Designing a nanobody against a single-stranded DNA-binding protein

The target is a single-stranded DNA-binding protein from Xanthomonadaceae, possibly one domain of it: MHVEFKSKTSANHREYKNKWYGEQQAALHVAGADYPLPFKVNVERGHEYEPGQYNLAGDSFGTDQHGNLRLNRVRIGSRISAPPPLPKG

The starting nanobody, numbered sequentially like the target, is: QVQLVESGGGLVQAGGSLTLSCVASGRTSSIHTVGWFRQAPGKEREFVAAIIIRLGITNYADSVKGRFTISRDDAKNTVYLQMNSLKPEETAVYYCAASRFVLTDFEPFNYDYWGQGTQVTVSS

Computed backbone of the complex, before any changes:
């Protein structure tokens, strides 16, 4: 499971707690899903994510009352180093 | 275009239970997050719970964890909020809201569609 940003652009800018924020759209890629899910994140202006693939941060996960691992939220972690190009369709 | 209609509100004694329903109609396939909010008189609208439809991920405000459960019935395009062990301070209008995106935070400005709300009154 990982997040993909295709553009550094954010939209719907607004002020919140004396800072300017926008919405940066992305795709959430889930293993076994045919299509990525539409995803958006609030980012401070000028701090938009660079295009690329990103891991989920470790604090995206938690444990339930039985000790099973579960995804609690989608938090963006480290950027994934791109492998050399695959054959493109 | 999506319409949301809440139901199941009413009067209940403290310690009691209620189940709220949120029925979605219209272009419901575009909805990825559904949330419940509440607003007491003179207070700001506050987050209660959310579900990310296709992932089944649930999130709760700290004040309701362990007492409230959000769930979904795909066949009916309906999201439920089961409220147990209700407290008088939880008296409020409860709103259903929906987003076209998987959300990372649940602030009201992230939701595209809102219901008209249902009154919940918890008596002492």
């Amino acid at each position: 499971m990982h997040v993909e940003f295709k553009s550094k652009t954010s939209a719907n800018h607004r002020e919140y707690k004396n800072k300017w924020y926008g919405e940066q759209q992305a795709a959430l890629h889930v293993a076994g899903a045919d299509y990525p899910l539409p995803f958006k994140v609030n980012v401070e202006r000028g701090h938009e994510y660079e295009p690329g693939q990103y891991n989920l941060a470790g604090d995206s996960f938690g444990t339930d009352q039985h000790g099973n691992l579960r995804l609690n939220r989608v938090r963006i972690g480290s950027r994934i180093s791109a492998p050399p190009p695959l054959p493109k369709g | 275009q999506v319409q949301l209609v809440e139901s199941g509100g009413g009067l209940v004694q403290a310690g009691g239970s209620l189940t709220l329903s949120c029925v979605a109609s219209g272009r419901t396939s575009s909805i990825h997050t559904v949330g419940w909010f509440r607003q007491a008189p003179g207070k700001e609208r506050e987050f209660v719970a959310a579900i990310i439809i296709r992932l089944g991920i649930t999130n709760y405000a700290d004040s309701v964890k362990g007492r409230f459960t959000i769930s979904r019935d795909d066949a009916k395009n309906t999201v439920y909020l089961q409220m147990n062990s209700l407290k008088p301070e939880e008296t409020a209008v409860y709103y259903c809201a929906a987003s076209r995106f998987v959300l990372t935070d649940f602030e009201p400005f992230n939701y595209d569609y809102w219901g008209q709300g249902t009154q919940v009154t918890v008596s002492s």

Every structure and outcome here comes from computation, and no affinity has been measured.

Is it worth making L55W and T104I in the binder? L55, in CDR2, rests on the target's L37, and T104, in CDR3, lies against its F39 and V74.

Prediction: Probably not; binding is expected to fall. The mutant has no reliably modelled placement on the target. Tryptophan adds bulk and isoleucine removes a hydroxyl, and either could be responsible.

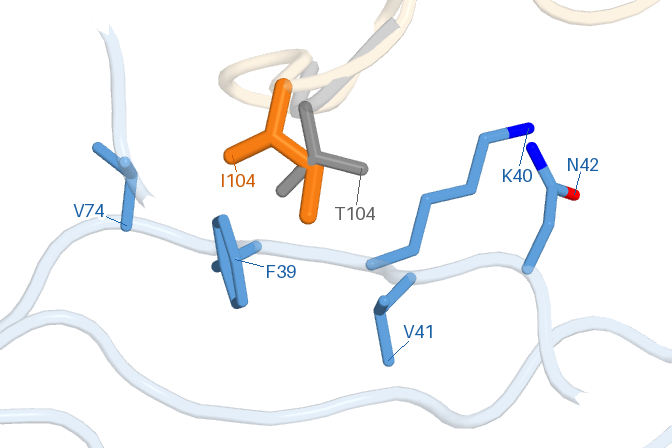
T104I laid onto the earlier pose near target F39 and V74, with the old side chain gray, the new one orange and target residues blue. In every panel, a dashed line is a polar contact in that particular model; only those that persist from model to model count as bonds in the text.

Is predicted binding gained or reduced with S29L, H32L and V102I? In CDR1, S29 has no steady contact and H32 meets target P38. V102, in CDR3, sits against target L37 and F39 and forms backbone-to-backbone hydrogen bonds with P38 and K40.

Prediction: Reduced, and the binding mode becomes uncertain. V102 pairs with a target strand much as in a beta sheet, so a larger side chain might disturb that fit, though the CDR1 substitutions could also matter.

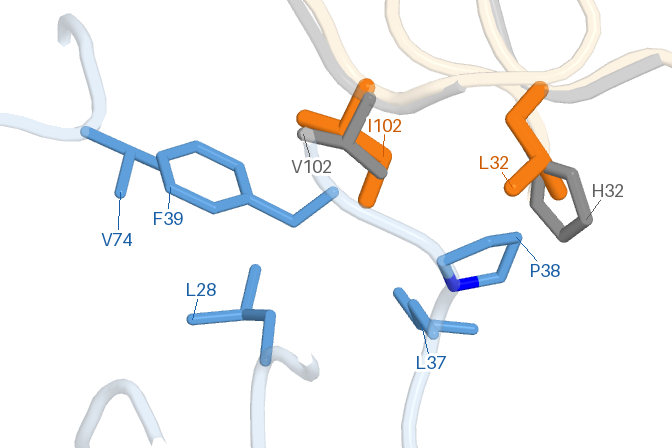
V102I and H32L laid onto the earlier pose near target L37, P38 and F39.

Do you think I57G, F101Y and F109P push the modelled affinity up or down? I57, in CDR2, touches target L71 and N72. In CDR3, F101 covers target Q25, P38, F39 and K40, while F109 leans on R14 and N42.

Prediction: Down, with no dependable model of the complex. Glycine and proline remove much contact surface and alter backbone flexibility, which may outweigh anything the tyrosine does.

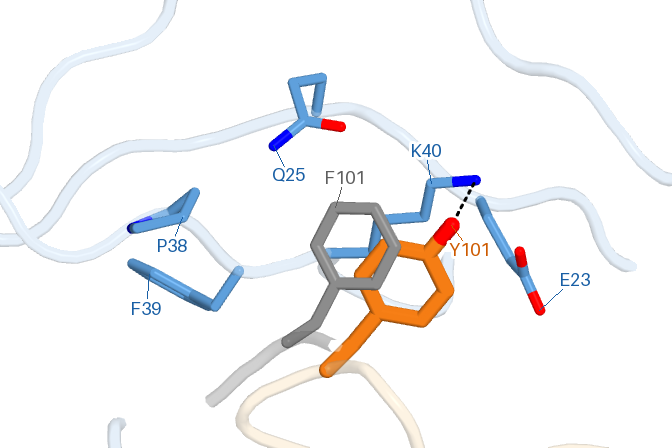
F101Y beside target Q25, P38, F39 and K40.

Would I57Y with F101S be worthwhile? I57 contacts the target's L71 and N72, and F101 spans its Q25 and the stretch from P38 to K40.

Prediction: Probably not; weaker binding is predicted, and the position of the binder is unresolved. Serine cannot cover the surface that a phenyl ring does, a plausible cost whether or not tyrosine fits at 57.

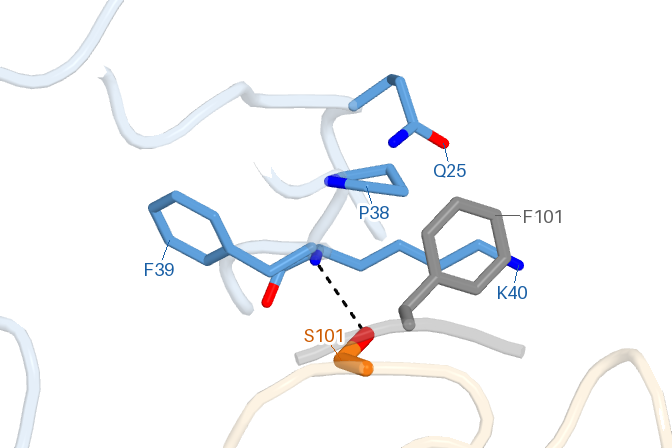
F101S with target Q25, P38, F39 and K40.

Does the binder gain or lose predicted affinity with L55A, T58Q and T104V? L55 touches target L37, T58 in CDR2 only grazes R70 and N72, and T104 meets F39 and V74.

Prediction: It loses, and no trustworthy arrangement emerges. Valine has nearly the shape of threonine but lacks its hydroxyl, and alanine shortens the reach toward L37. Either loss might count.

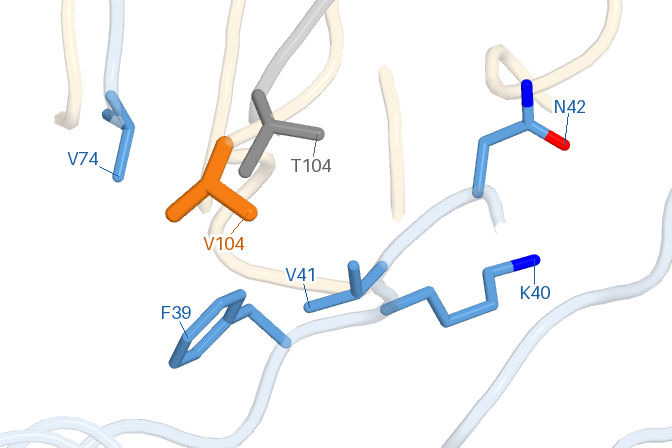
T104V near target F39, V41 and V74.

Which way do V102L and N110F move the computed affinity? V102 pairs with the target's P38 and K40 backbone and touches L37 and F39. N110, in CDR3, lies against target K40 and hydrogen-bonds to N42.

Prediction: Down, leaving the docking uncertain. Phenylalanine cannot replace the hydrogen bond of an amide, and leucine branches differently from valine, so both are suspects.

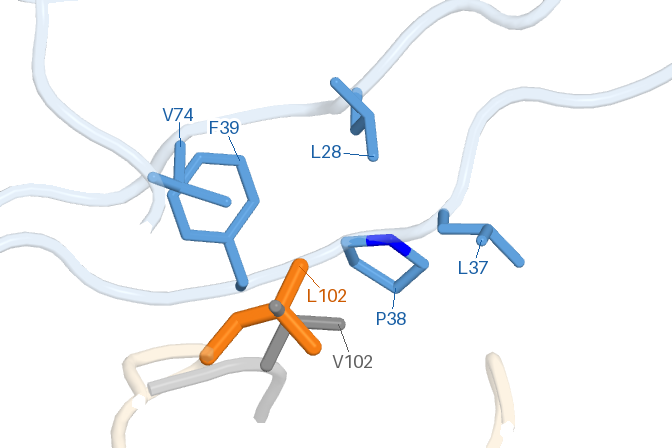
V102L among target L28, L37, P38 and F39.

How about D105E and Y111F, both in CDR3: are they worth making? D105 hydrogen-bonds to target N42, and Y111 has no consistent contact with the target.

Prediction: Probably, yes. A large gain in binding is predicted, and both substitutions are carried forward in the best design so far. E105 keeps the hydrogen bond and also nestles against N42, while F111 stays off the target. The binder's T104 gains a hydrogen bond to the target's V74 backbone, and N110 gains one to target E23. The longer glutamate may let the loop seat better, although F111 could help indirectly.

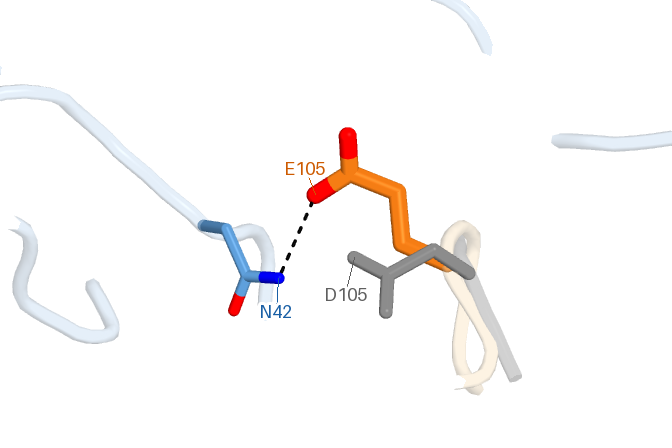
D105E beside target N42.

Is modelled binding gained or reduced with I57V, E105D and D112T? I57 rests on target L71 and N72, E105 touches and hydrogen-bonds to N42, and D112 in CDR3 just brushes K40.

Prediction: Greatly reduced against the best design so far, with no reliable placement. Returning to aspartate may forfeit the useful reach of glutamate, but the mutant also trims residue 57 and removes a negative charge near target K40.

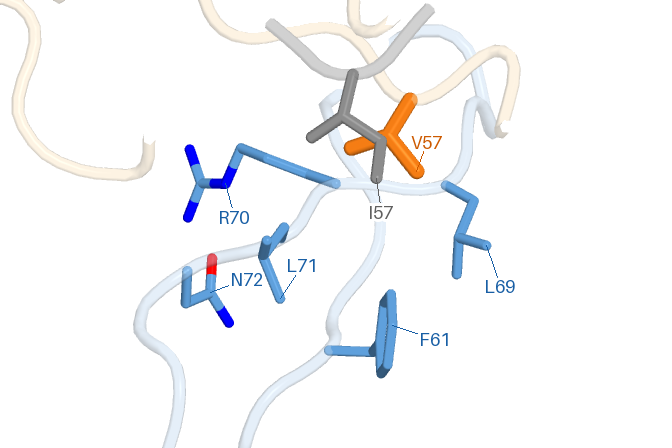
I57V near target R70, L71 and N72.

What is your view of E107Q and F109V: is predicted affinity up or down? E107, in CDR3, makes only glancing contact with target Y16, while F109 lies against R14 and N42.

Prediction: Far down, and the complex is poorly defined. A flat ring can lie along an arginine in a way that valine cannot, making F109V the likelier cause, though the lost charge at 107 may contribute.

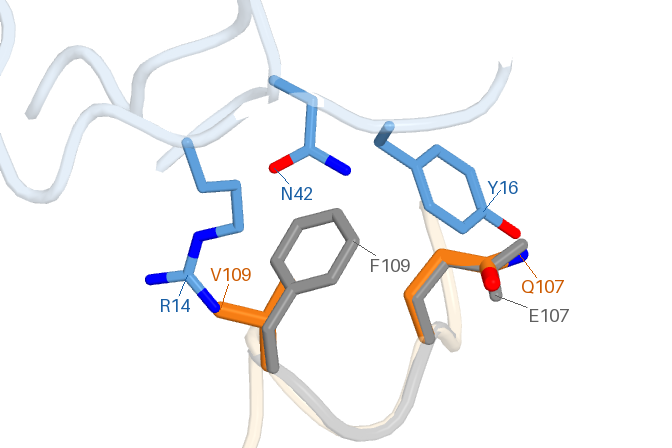
F109V and E107Q laid onto the earlier pose near target R14, Y16 and N42.

Are L55F, E107D and N110I worth a try? L55 meets target L37, and E107 skims Y16. N110 hydrogen-bonds to target E23 and N42, and through backbone to K40.

Prediction: Probably not; binding is expected to fall sharply, and the binder finds no convincing position. Isoleucine, like phenylalanine earlier, puts a nonpolar side chain among polar partners at 110. That is a likely cost, though neither substitution is tested alone.

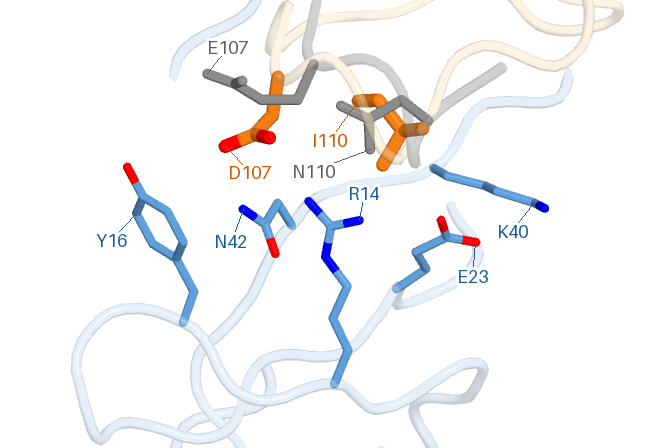
N110I and E107D with target Y16, E23, K40 and N42.

Do I57V, T104F and F109R strengthen or weaken predicted binding? I57 touches target L71 and N72, and F109 touches R14 and N42. T104 fits against target F39, V41 and V74 and hydrogen-bonds to the V74 backbone.

Prediction: They weaken it greatly, and the binding mode is unclear. Phenylalanine at 104 has no side-chain group to offer that backbone, and arginine at 109 would bring a positive charge close to target R14.

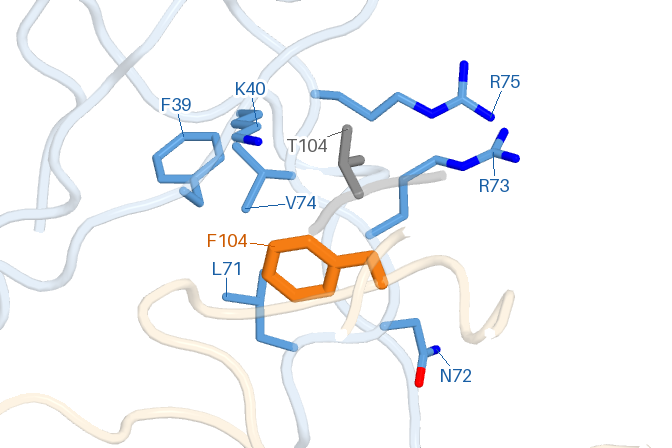
T104F near target F39, R73 and V74.

Would you expect F101W, E107D and F109W to raise or lower affinity? F101 covers target Q25 and P38 through K40, E107 is at the fringe of Y16, and F109 sits on R14 and N42.

Prediction: Lower it, by a wide computed margin and without a dependable structure. Both rings remain aromatic but grow, so perhaps one site has no room for tryptophan. The shorter acid at 107 cannot be ruled out.

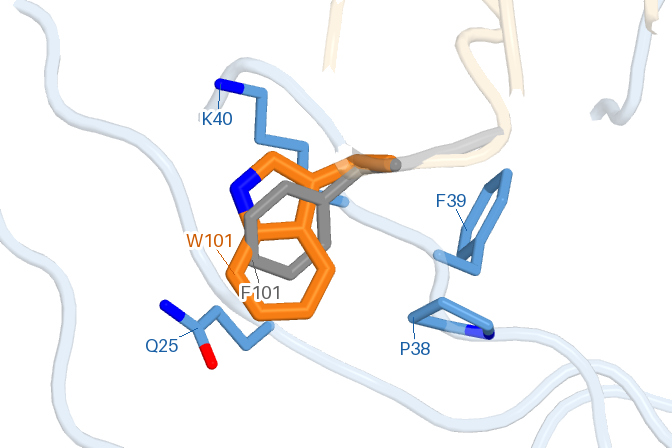
F101W laid onto the earlier pose beside target Q25, P38, F39 and K40.

Is there anything to gain from R54K and I57D? R54, in CDR2, lies against target L37, and I57 against L71 and N72.

Prediction: Probably not; a steep drop in binding is predicted, with the docking unresolved. Lysine preserves the charge at 54, whereas aspartate sets a charge against the target's hydrophobic L71, which seems the more disruptive change.

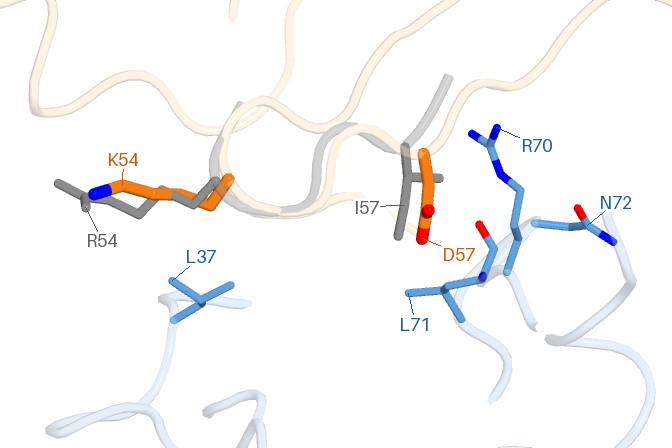
I57D and R54K near target L37, L71 and N72.

Is computed binding gained or reduced with V102L, L103E and F109L? V102 pairs with the target strand at P38 and K40 and touches L37 and F39. Its neighbor L103 rests on target K40, and F109 on R14 and N42.

Prediction: Much reduced, with no credible placement. Glutamate might in principle pair with K40, but no net benefit appears. Leucine again replaces valine, which favors strand geometry, and the ring at 109 is lost too.

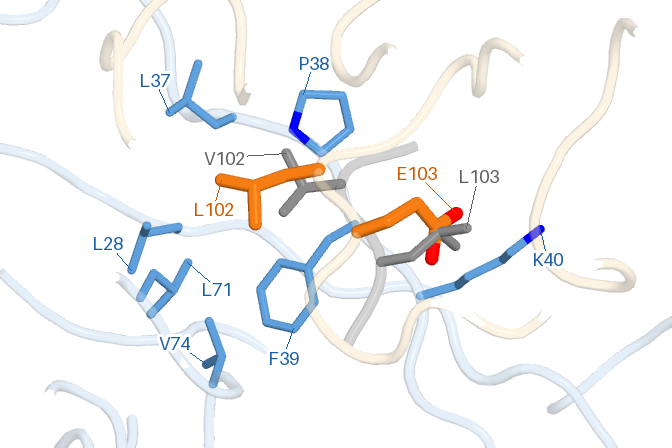
V102L and L103E near target L37, P38, F39 and K40.

In your opinion, do F101Y and L103G send predicted affinity up or down? F101 contacts the target's Q25, P38, F39 and K40, and L103 also lies along K40.

Prediction: Steeply down, and the arrangement is uncertain. Glycine removes the side chain that meets K40 and may loosen the segment that pairs with the target strand. The hydroxyl added at 101 may also fit poorly.

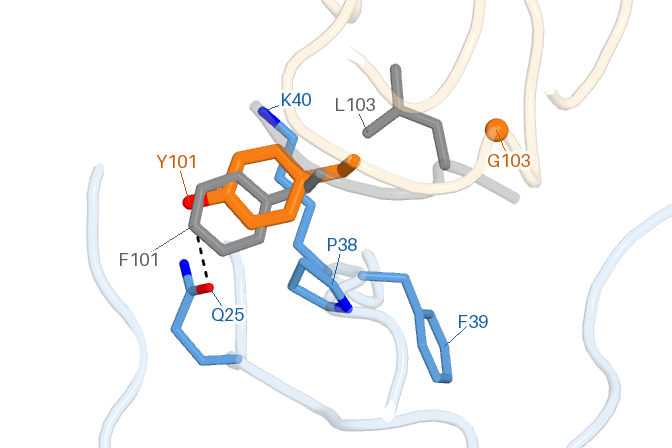
F101Y and L103G beside target Q25, P38, F39 and K40.

Would L103W, E105D and E107D be worth making? L103 touches target K40, E105 lies against N42 and hydrogen-bonds to it, and E107 lightly contacts Y16.

Prediction: Probably not; binding is predicted to be far weaker, and the complex cannot be modelled with assurance. This is another setback involving aspartate at 105, consistent with a need for reach, although a bulky tryptophan and a shorter residue 107 cloud the comparison.

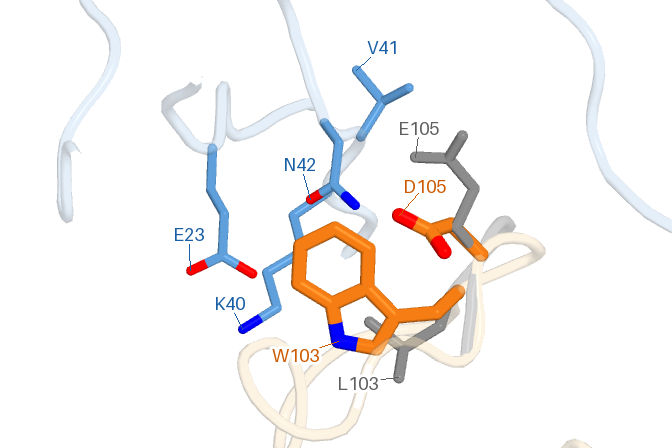
E105D and L103W laid onto the earlier pose near target K40 and N42.

Does expected binding rise or fall with I57V, T58F and F101D? I57 meets target L71 and N72, T58 grazes R70, and F101 spreads over Q25 and P38 through K40.

Prediction: It falls a long way, with no reliable binding mode. Despite the nearby target K40, a small charged aspartate is probably a poor replacement for a broad nonpolar ring. The CDR2 substitutions may share the blame.

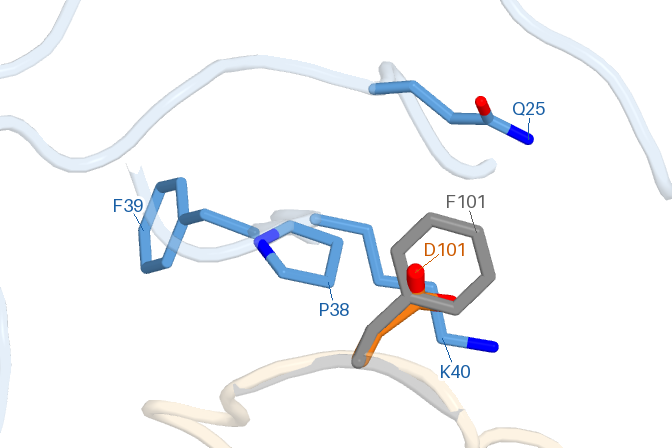
F101D with target Q25, P38, F39 and K40.

Do you see S29D, R100P and T104Q pushing modelled affinity up or down? S29 has no regular target contact, and R100 in CDR3 only brushes target P38. T104 touches target F39, V41 and V74 and hydrogen-bonds to the V74 backbone.

Prediction: Up. Stronger binding is predicted, and all three substitutions join the best design so far. Q104 keeps F39, V41 and the hydrogen bond to the V74 backbone, trades packing against V74 for R73, and adds a backbone hydrogen bond with R73. D29 remains off the target, and P100 still only skims P38. A longer polar side chain appears to suit this target loop, but proline might also stiffen CDR3, so the credit cannot be assigned.

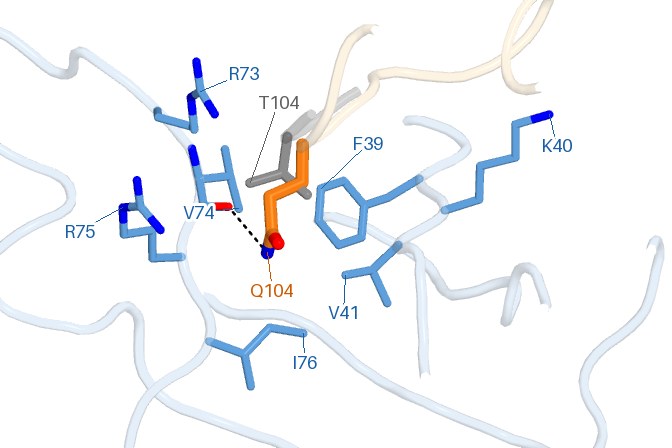
T104Q among target F39, V41, R73 and V74.

Are L103Q and F109Y worth adding? L103 rests on target K40, and F109 on R14 and N42.

Prediction: Probably not; a large fall in binding is predicted. Y109 stays against R14 and hydrogen-bonds to it but leaves N42, and Q103 hardly reaches K40. The binder's V102 loses its backbone bond with target K40, N59 loses its bond to the N72 backbone, and Q104 leaves V41. New contacts from L55 to target L28 and from Q104 to V74 apparently fail to make up for the weakened strand pairing.

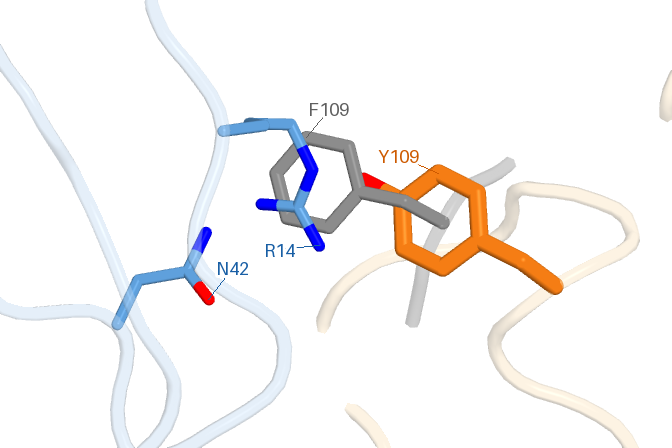
F109Y beside target R14 and N42.

The best design overall carries S29D, R100P, T104Q, D105E and Y111F. It has a confidently modelled interface and is predicted to bind far better than the starting nanobody: QVQLVESGGGLVQAGGSLTLSCVASGRTDSIHTVGWFRQAPGKEREFVAAIIIRLGITNYADSVKGRFTISRDDAKNTVYLQMNSLKPEETAVYYCAASPFVLQEFEPFNFDYWGQGTQVTVSS

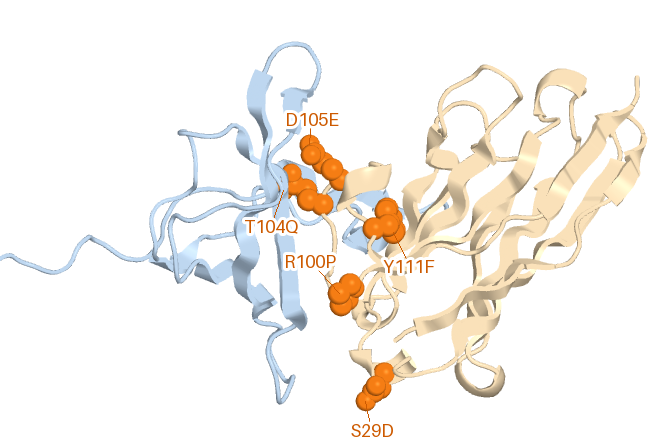
The final complex, with the target pale blue, the binder pale orange and side chains that differ from the start as orange spheres.

For this target, the predictions favor a CDR3 that pairs backbone to backbone with target P38 and K40. That segment does best with phenylalanine at 101 over Q25 and P38 through K40, compact valine at 102 against L37 and F39, and leucine at 103 along K40. Polar side chains follow: glutamine at 104 toward target R73 and V74, glutamate at 105 toward N42, and asparagine at 110 between E23 and N42. Phenylalanine at 109 covers target R14 and N42.

Around this core, the favored design keeps H32 on target P38, R54 and L55 on L37, I57 on L71 and N72, and N59 hydrogen-bonded to the N72 backbone and R73. The predictions argue against nonpolar side chains at 104 or 110, replacing either contacting phenylalanine, enlarging V102, or giving up strand pairing for a peripheral hydrogen bond. Since every mutant combines substitutions, these preferences remain inferences.